Researcher: The target is an EF-hand domain-containing protein from Pancrustacea: MDKISAAQLEVLKRTFSMFDSDKSGFVPTNKIAGILNTLDIKFSEDDVVKKIETIDTGNEGKLNFDNFLIILGNYMAEDDEDDEAMYEELKEAFRLYDKEGNGYITTSTLKEILKELDNKLSDEDLDGIIEEIDEDGSGTVDFDEFMEMMTG

The starting nanobody, numbered sequentially, is: QVQLVESGGGLVQTGDSLRLSCAASGRTFSIIEMGWFRQAPGKERELVAAILVKAGDTYYADFAKGRFTISRDNAKNMLYLRMSSLKPEDTAVYYCAAYTRGLFSSGFRLREYWGQGTQVTVSS

Modelled complex:
């Protein structure tokens, strides 16, 4: 997998070991969706089922580590250019909602923006982001602080 | 940006217990895994234990099983390593590590952050 960094590979090895509790060398295919979720990887359940069927041709219901990597490899491959495009879209969305140019928007508006731009974020993820940004509980988000947090 | 600060190291005797702490700050909402590593003099850095933040599942190196416990306080963004039955071979600098994913990435991208380390010395 030429798209997997050394750090990514080590995290995936540990994750595989965590879900191979019997040390059998295999992870059940019915746990793959849960693993993707715990790694915060967005996926379609139908897509995962299809990809597993492609790899688990004998329908054994389990994957060794190599096949696990092949499956997870379909969900890796991050593009730094995609990150930049998302940040620019967030900037534009923030400006659209801050029509008066105050330099801030409400936390509920920010939650809406983030959901529209990246629906991979769970409600727990969004609540965590909002709590980190809105330290004083004001209910508003300073644009400069938010952008620094997102780009830093 | 995630900052990690370890504490709790020191000089202890064989058989003692010790708890290491790691305070995480910054973009902690993006952390998917945290872990403890150690590096003894003349040796390479090695994993001690890891924990998946969302699922809570843990992983231990063989030498740590039964003696060390990793845990996390999600509300306080604190990672702990409780070490018991300490041996001289546990003498090392212990490092906290955090692994984050890109917030807006469509796929799995991992960034790695390390603390400064805390010295644990176990006398015989």
């Amino acid at each position: 997998m030429d798209k997997i960094s050394a750090a990514q590979l080590e995290v995936l090895k540990r994750t595989f070991s965590m879900f191979d509790s019997d040390k059998s060398g295999f992870v059940p295919t019915n746990k793959i969706a849960g693993i993707l979720n715990t790694l915060d990887i967005k996926f379609s359940e139908d897509d995962v089922v299809k990809k597993i069927e492609t790899i688990d041709t004998g329908n054994e219901g389990k994957l060794n580590f190599d096949n696990f990597l092949i499956i997870l490899g379909n969900y890796m491959a991050e593009d730094d250019e995609d990150d930049e495009a998302m940040y620019e879209e967030l900037k534009e969305a923030f400006r659209l909602y801050d029509k008066e140019g105050n330099g801030y928007i409400t936390t509920s508006t920010l939650k809406e923006i983030l959901k529209e731009l990246d629906n991979k974020l769970s409600d727990e993820d969004l609540d965590g982001i909002i709590e980190e940004i809105d330290e004083d509980g004001s209910g508003t988000v300073d644009f400069d602080e938010f952008m620094e947090m997102m780009t830093g | 940006q995630v900052q990690l600060v370890e504490s709790g190291g020191g000089l202890v005797q064989t058989g003692d217990s010790l708890r290491l702490s790691c305070a995480a700050s910054g973009r902690t909402f993006s952390i998917i895994e945290m872990g403890w590593f150690r590096q003894a003099p003349g040796k390479e850095r090695e994993l001690v234990a890891a924990i998946l933040v969302k699922a809570g599942d843990t992983y231990y190196a063989d030498f740590a099983k039964g003696r060390f416990t990793i845990s996390r306080d999600n509300a306080k963004n604190m990672l702990y390593l409780r070490m018991s039955s300490l041996k001289p071979e546990d003498t090392a600098v212990y490092y906290c590590a955090a692994y984050t994913r890109g917030l807006f990435s469509s796929g799995f991208r991992l960034r790695e952050y390390w603390g400064q380390g805390t010295q644990v010395t176990v006398s015989s």

Modeller: Every structure and effect here is computed by prediction, not measured.

Researcher: Is the CDR3 mutant Tyr99→Phe + Arg101→Thr + Glu112→Trp predicted to bind more strongly or more weakly than its parent, the starting design?

Modeller: Far more weakly, with no reliable binding position predicted. In the parent, Tyr99 rests on target Val11, Arg101 forms a salt bridge and a hydrogen bond with target Asp40, and Glu112 only grazes target Ala7. Threonine is short and uncharged, but the blame could lie with any of these substitutions.

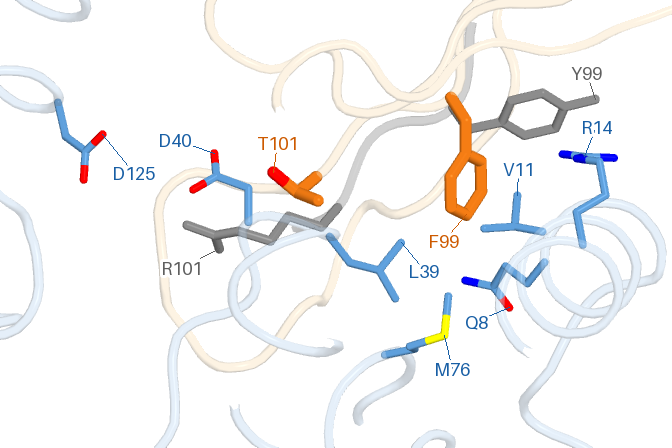
Tyr99→Phe and Arg101→Thr near target Val11 and Asp40, with old side chains gray, new ones orange and target residues blue. Dashes in these pictures mark polar contacts in a single prediction; the text follows the consensus of the predictions, so the two can differ.

Researcher: Does Ile32→Val + Leu103→Ile + Gly107→Arg push the predicted affinity up or down?

Modeller: Neither, it seems, so the parent stays. In CDR1, Val32 keeps target Leu39 but loses Asp40. In CDR3, Ile103 adds target Leu121 and Ile129 to its Met150 contact, and Arg107 forms a salt bridge with target Asp82. Gains and losses may cancel.

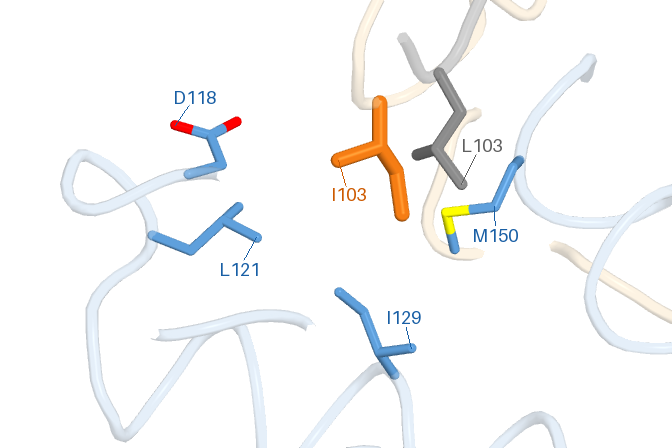
Leu103→Ile with target Leu121, Ile129 and Met150.

Researcher: How would you sort Gly107→Arg alone: stronger, weaker or no change?

Modeller: Stronger, in the prediction, and it becomes the parent. Glycine only brushes target Tyr75 and Met76, whereas arginine lies against Met76 and Ala77 and pairs with Asp82. A long, positive side chain plausibly suits this acidic stretch. The previous mutant's other substitutions apparently offset the benefit between them.

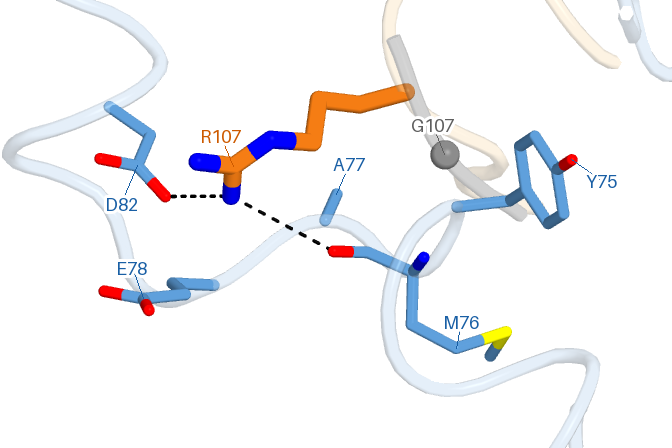
Gly107→Arg with target Met76, Ala77 and Asp82.

Researcher: Compare Ser106→Tyr, in CDR3, with the parent: which is expected to bind more tightly?

Modeller: The parent is. Serine hardly meets target Tyr75, and tyrosine finds target Met86, but binder Thr28 and Phe29 lose their hydrogen bonds to target Glu132. In this setting, accommodating the ring may cost more than it returns.

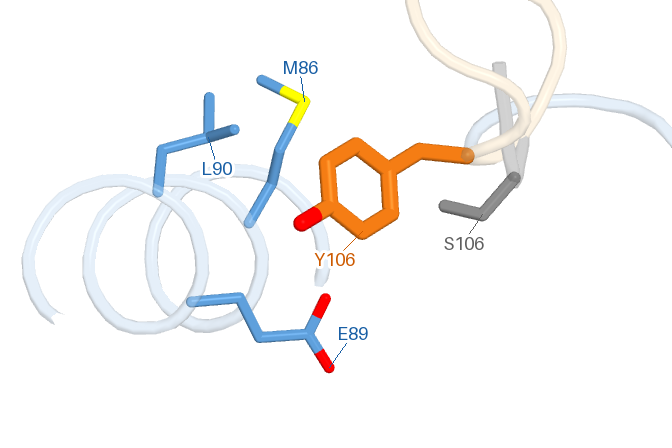
Ser106→Tyr with target Met86, Glu89 and Leu90.

Researcher: A quick check on Leu110→Met, also in CDR3: gain, loss or wash?

Modeller: A predicted loss. Methionine keeps leucine's contacts with target Gln8 and Val11 and adds Ala7, but the backbone hydrogen bond to Gln8 goes. Binder Phe108 also loses target Leu12. Branched leucine may seat the loop better against this helix.

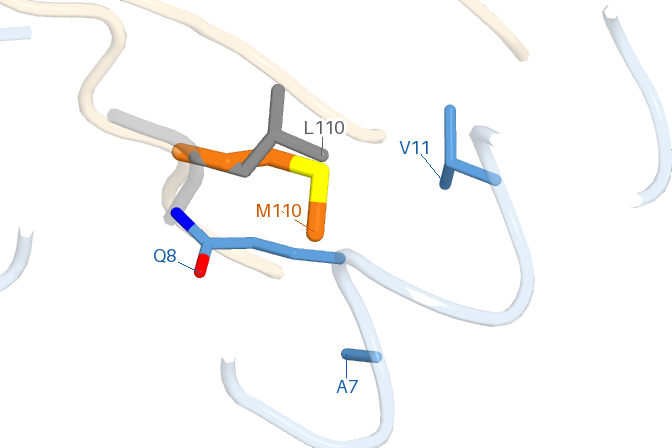
Leu110→Met with target Ala7, Gln8 and Val11.

Researcher: Would Tyr59→Gly + Phe104→Gln make the binder better?

Modeller: Probably not; it looks far worse, with no dependable complex predicted. In the parent, CDR2's Tyr59 covers target Arg14 and Ser17, while CDR3's Phe104 sits among target Met86, Leu90, Leu117 and Met150. Removing one ring and putting a polar amide in that greasy pocket could each be costly.

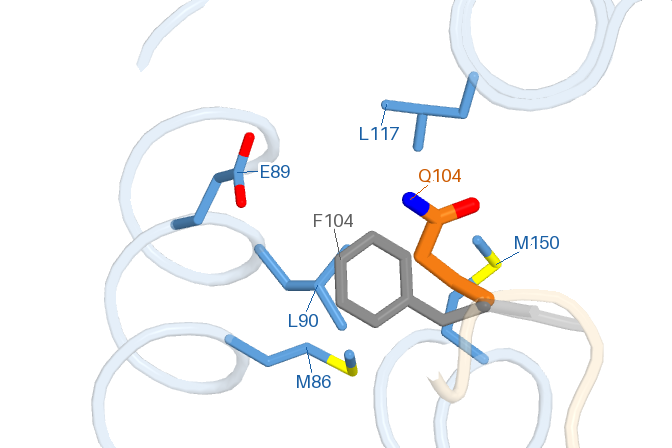
Phe104→Gln with target Met86, Leu90, Leu117 and Met150.

Researcher: Which better describes Arg101→Gln + Leu103→Pro + Phe108→Trp, a stronger predicted binder or a weaker one?

Modeller: A stronger one in the model, and it is the new parent. Gln101 preserves arginine's hydrogen bond to the target Asp40 backbone. Trp108 keeps phenylalanine's contacts with target Leu12, Leu39, Ile41 and Met76, adds Gln8 and Val11, and hydrogen-bonds to the Leu39 backbone. Pro103 gives up target Leu114, Ile129, Met149 and Met150. Fuller packing by tryptophan might outweigh that, though no substitution is isolated.

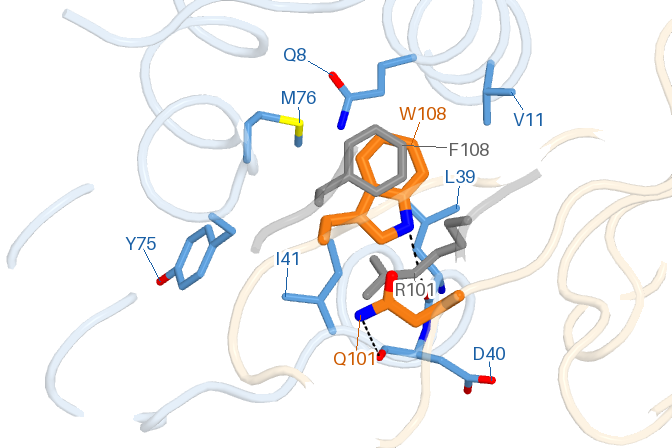
Phe108→Trp and Arg101→Gln with target Val11, Leu39, Asp40, Ile41 and Met76.

Researcher: What is your view of Glu33→Asp + Ala55→Val + Trp108→Thr: predicted affinity up or down?

Modeller: Far down, and the model cannot place the binder with confidence. Threonine is too small to fill Trp108's hydrophobic pocket. In CDR1, shortening Glu33 may strain its salt bridge with target Arg14, and in CDR2, valine may crowd the spot where Ala55's backbone bonds to target Thr38. Their shares cannot be separated.

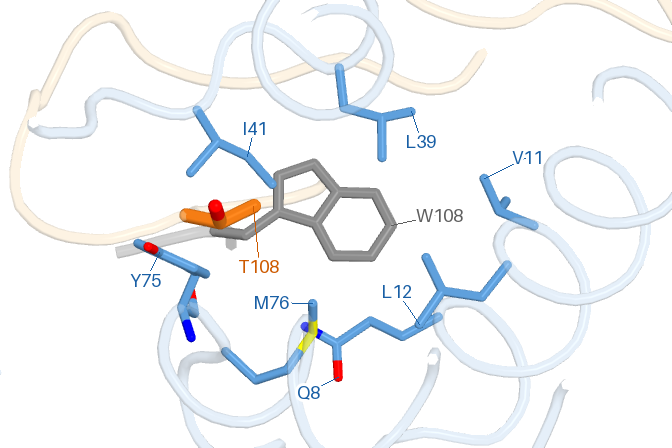
Trp108→Thr, overlaid on the parent's pose, with target Leu12, Leu39, Ile41 and Met76.

Researcher: Does Tyr59→Trp + Ser105→Asn + Arg107→Trp belong under stronger, weaker or unchanged?

Modeller: Much weaker, as modelled, and the binder shifts. Trp59 keeps target Met18 but loses Arg14 and Ser17. Position 105 goes from skimming target Glu89 to bonding with Asp118. Trp107 moves from target Met76 and Ala77 toward Val11, Leu39 and Ile41, which binder Trp108 contacts in the parent. The neighbouring tryptophans may compete for one pocket.

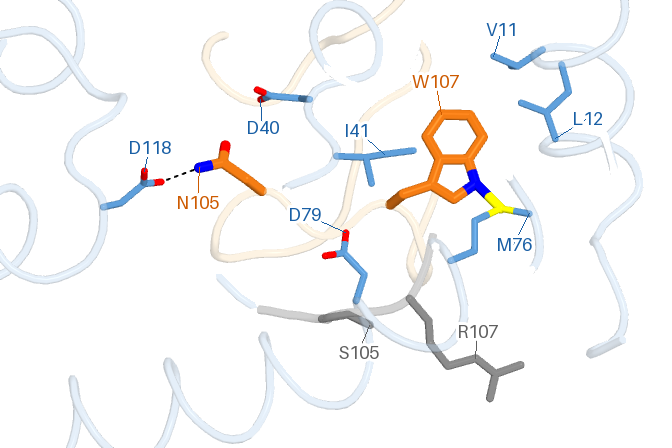
Arg107→Trp and Ser105→Asn, with the parent overlaid on the new pose, near target Val11, Ile41, Met76 and Asp118.

Researcher: Which should bind more tightly in the model, Ile32→Asn or the parent?

Modeller: The parent is predicted to. Isoleucine nestles against target Leu39 and Asp40, and asparagine trades that for a hydrogen bond to the Leu39 backbone. Binder Glu33 also loses touch with target Val11. Nonpolar contact seems worth more here than the new bond.

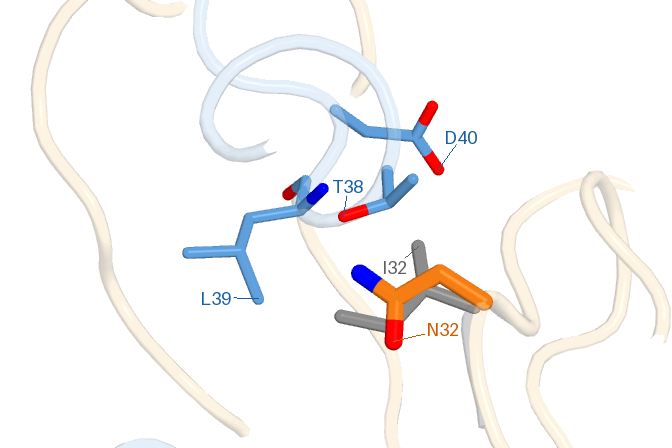
Ile32→Asn, with the parent overlaid on the new pose, near target Leu39 and Asp40.

Researcher: Gain, loss or wash for Gln101→Tyr + Arg111→Lys?

Modeller: A computed loss, with the binder repositioned. Tyr101 still touches target Asp40 but lacks the backbone hydrogen bond that arginine and glutamine both make. In CDR3, Lys111 bonds to the target Thr151 backbone, where arginine merely grazes Glu81. The missing Asp40 bond is a plausible cause, though unproven.

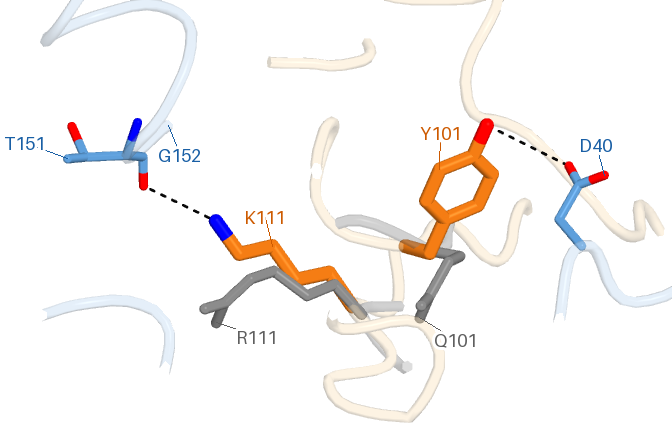
Gln101→Tyr and Arg111→Lys, with the parent overlaid on the new pose, near target Asp40 and Thr151.

Researcher: Would Gly102→Leu + Ser106→Tyr improve the binder?

Modeller: Probably, yes; the predicted gain is large, and this becomes the parent. Gly102 has no lasting contact, whereas leucine meets target Met86, Met150 and Thr151. Where serine just brushes target Lys42, Tyr106 lies against Lys42 and Glu89 and hydrogen-bonds to Glu89 and Glu92. Ser106→Tyr alone hurt an earlier parent, so its value may depend on the surrounding loop, or leucine may supply the gain.

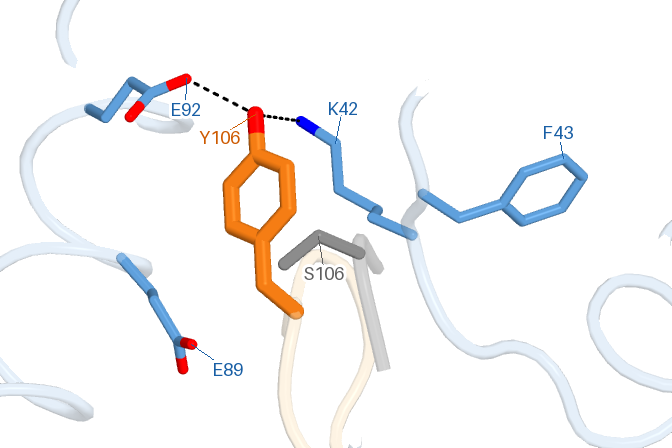
Ser106→Tyr with target Lys42, Glu89 and Glu92.

Researcher: Is Arg27→Ile + Ile32→Val + Tyr106→Phe a stronger or a weaker predicted binder?

Modeller: A far weaker one in the prediction, with a shifted pose. In CDR1, Ile27 loses arginine's contacts with target Met149 and Gly152, while Val32 retains target Leu39. Phe106, lacking the hydroxyl, leaves target Glu89 and Glu92. Binder Phe29 also loses its hydrophobic partners. The polar groups at 27 and 106 may help hold the loops in place.

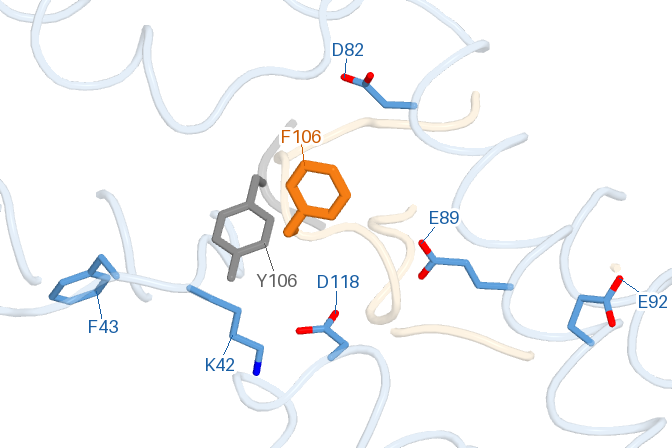
Tyr106→Phe with target Lys42, Glu89 and Glu92.

Researcher: Which way does Asp57→Glu + Arg109→Asn move the predicted affinity?

Modeller: Sharply down, the model suggests. In CDR2, Glu57 keeps target Met18 and adds Phe19. In CDR3, Arg109 lies on target Met86 and forms salt bridges with Asp82 and Glu89, while asparagine only skims Gln8. Losing that charge pairing looks the likelier cause, but Glu57 may contribute.

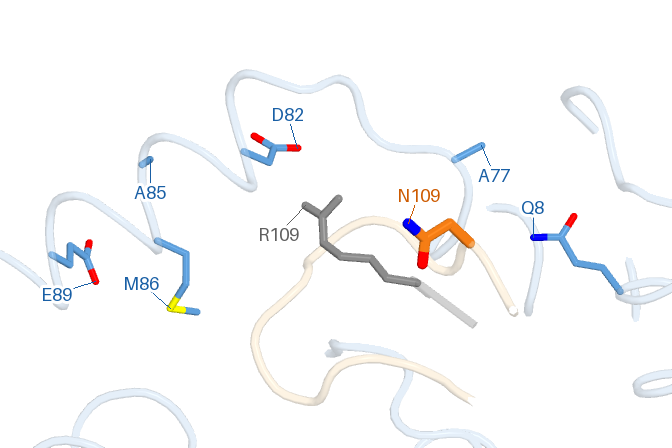
Arg109→Asn with target Gln8, Asp82, Met86 and Glu89.

Researcher: Where does Glu33→Tyr + Tyr99→Phe fall: stronger, weaker or no change?

Modeller: Much weaker by prediction, with no trustworthy arrangement of the complex. Tyrosine cannot replace Glu33's salt bridge to target Arg14, and Phe99 removes a hydroxyl from the ring beside target Val11. Both positions also change in earlier mutants that fare this badly, but never alone.

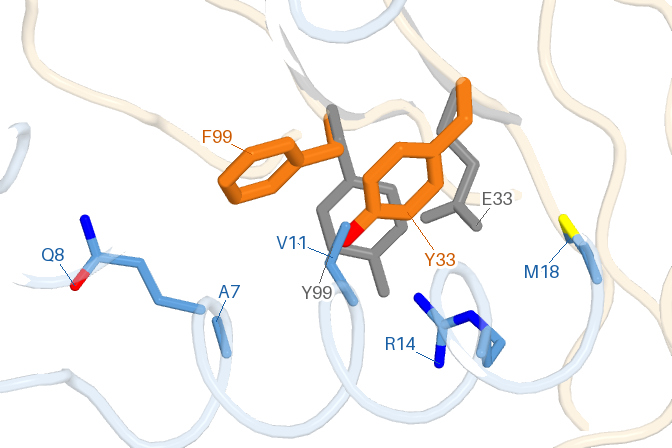
Glu33→Tyr and Tyr99→Phe, overlaid on the parent's pose, with target Val11 and Arg14.

Researcher: Between Arg109→His + Arg111→Tyr and the parent, which is the tighter modelled binder?

Modeller: The parent, by a wide predicted margin. His109 touches target Ala77 but makes neither salt bridge to Asp82 or Glu89. Tyr111 loses the hydrogen bond that arginine now makes to the target Thr151 backbone. Removing positive charge from this acidic area probably hurts, although the substitutions are not separated.

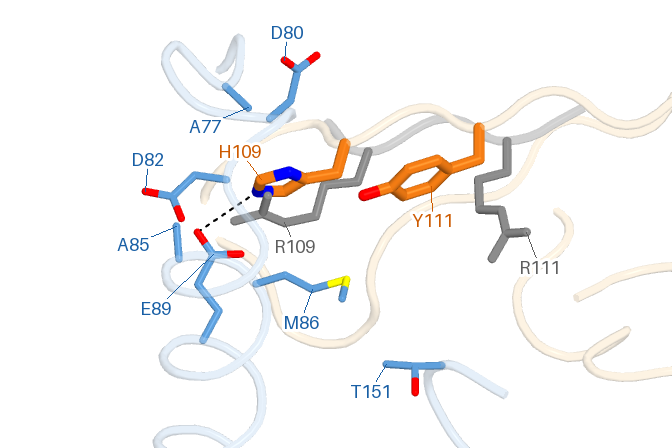
Arg109→His and Arg111→Tyr with target Ala77, Asp82, Glu89 and Thr151.

Researcher: And Asp57→Glu + Pro103→Asn: gain, loss or wash?

Modeller: A large predicted loss. Glu57 again adds target Phe19 to Met18. Pro103 now sits against target Leu117 and Met150, and asparagine abandons them for a backbone hydrogen bond to target Lys42. Binder Phe29 loses target Leu114 and Leu117 too. Proline may brace the loop on this nonpolar patch, but Glu57 appears in both poor mutants and cannot be cleared.

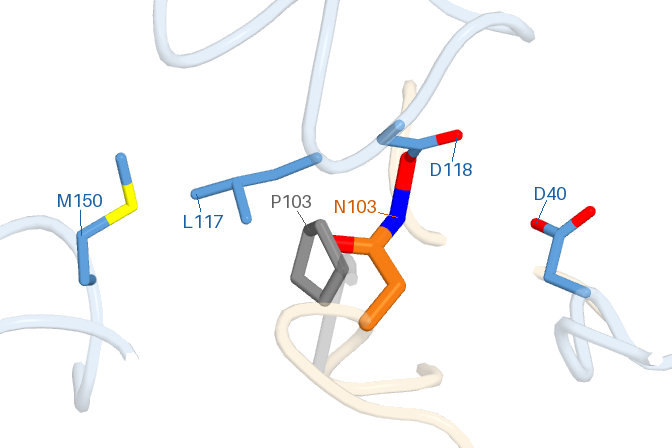
Pro103→Asn with target Asp40, Leu117 and Met150.

Researcher: Which design comes out best overall?

Modeller: The one carrying Arg101→Gln + Gly102→Leu + Leu103→Pro + Ser106→Tyr + Gly107→Arg + Phe108→Trp, all in CDR3. It has a confidently modelled interface and is predicted to bind far better than the start.

Its sequence is: QVQLVESGGGLVQTGDSLRLSCAASGRTFSIIEMGWFRQAPGKERELVAAILVKAGDTYYADFAKGRFTISRDNAKNMLYLRMSSLKPEDTAVYYCAAYTQLPFSYRWRLREYWGQGTQVTVSS

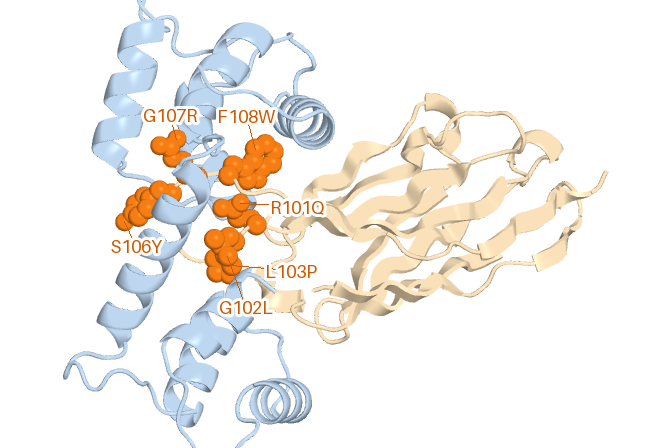
The whole final complex, with the target pale blue, the binder pale orange and side chains that differ from the start as orange spheres.

Researcher: What does this target want from a binder?

Modeller: The predictions favor filling two hydrophobic regions. Binder Trp108 occupies the one around target Val11, Leu12, Leu39, Ile41 and Met76. Binder Phe104 sits among target Ala93, Tyr97, Ile113, Leu117, Phe146 and Met150, with Phe29, Leu102 and Pro103 covering nonpolar surface nearby. Branched, nonpolar Ile32 and Leu110 suit the edges of the first region.

Around these, they favor matched polar groups: binder Arg109 against target Asp82 and Glu89, Glu33 against target Arg14, and Tyr106, in this loop, against target Glu89 and Glu92. They also favor arginine over glycine at 107, a hydrogen-bond donor at 101 for the target Asp40 backbone, and keeping Arg27, Tyr59 and Tyr99.

They disfavor small or polar replacements at the hydrophobic anchors, removing those salt bridges, and a second tryptophan beside Trp108. Much of this rests on grouped substitutions, so the clearest single-position evidence is at 32, 107 and 110, while 106 cautions that a substitution needs judging in the loop that carries it.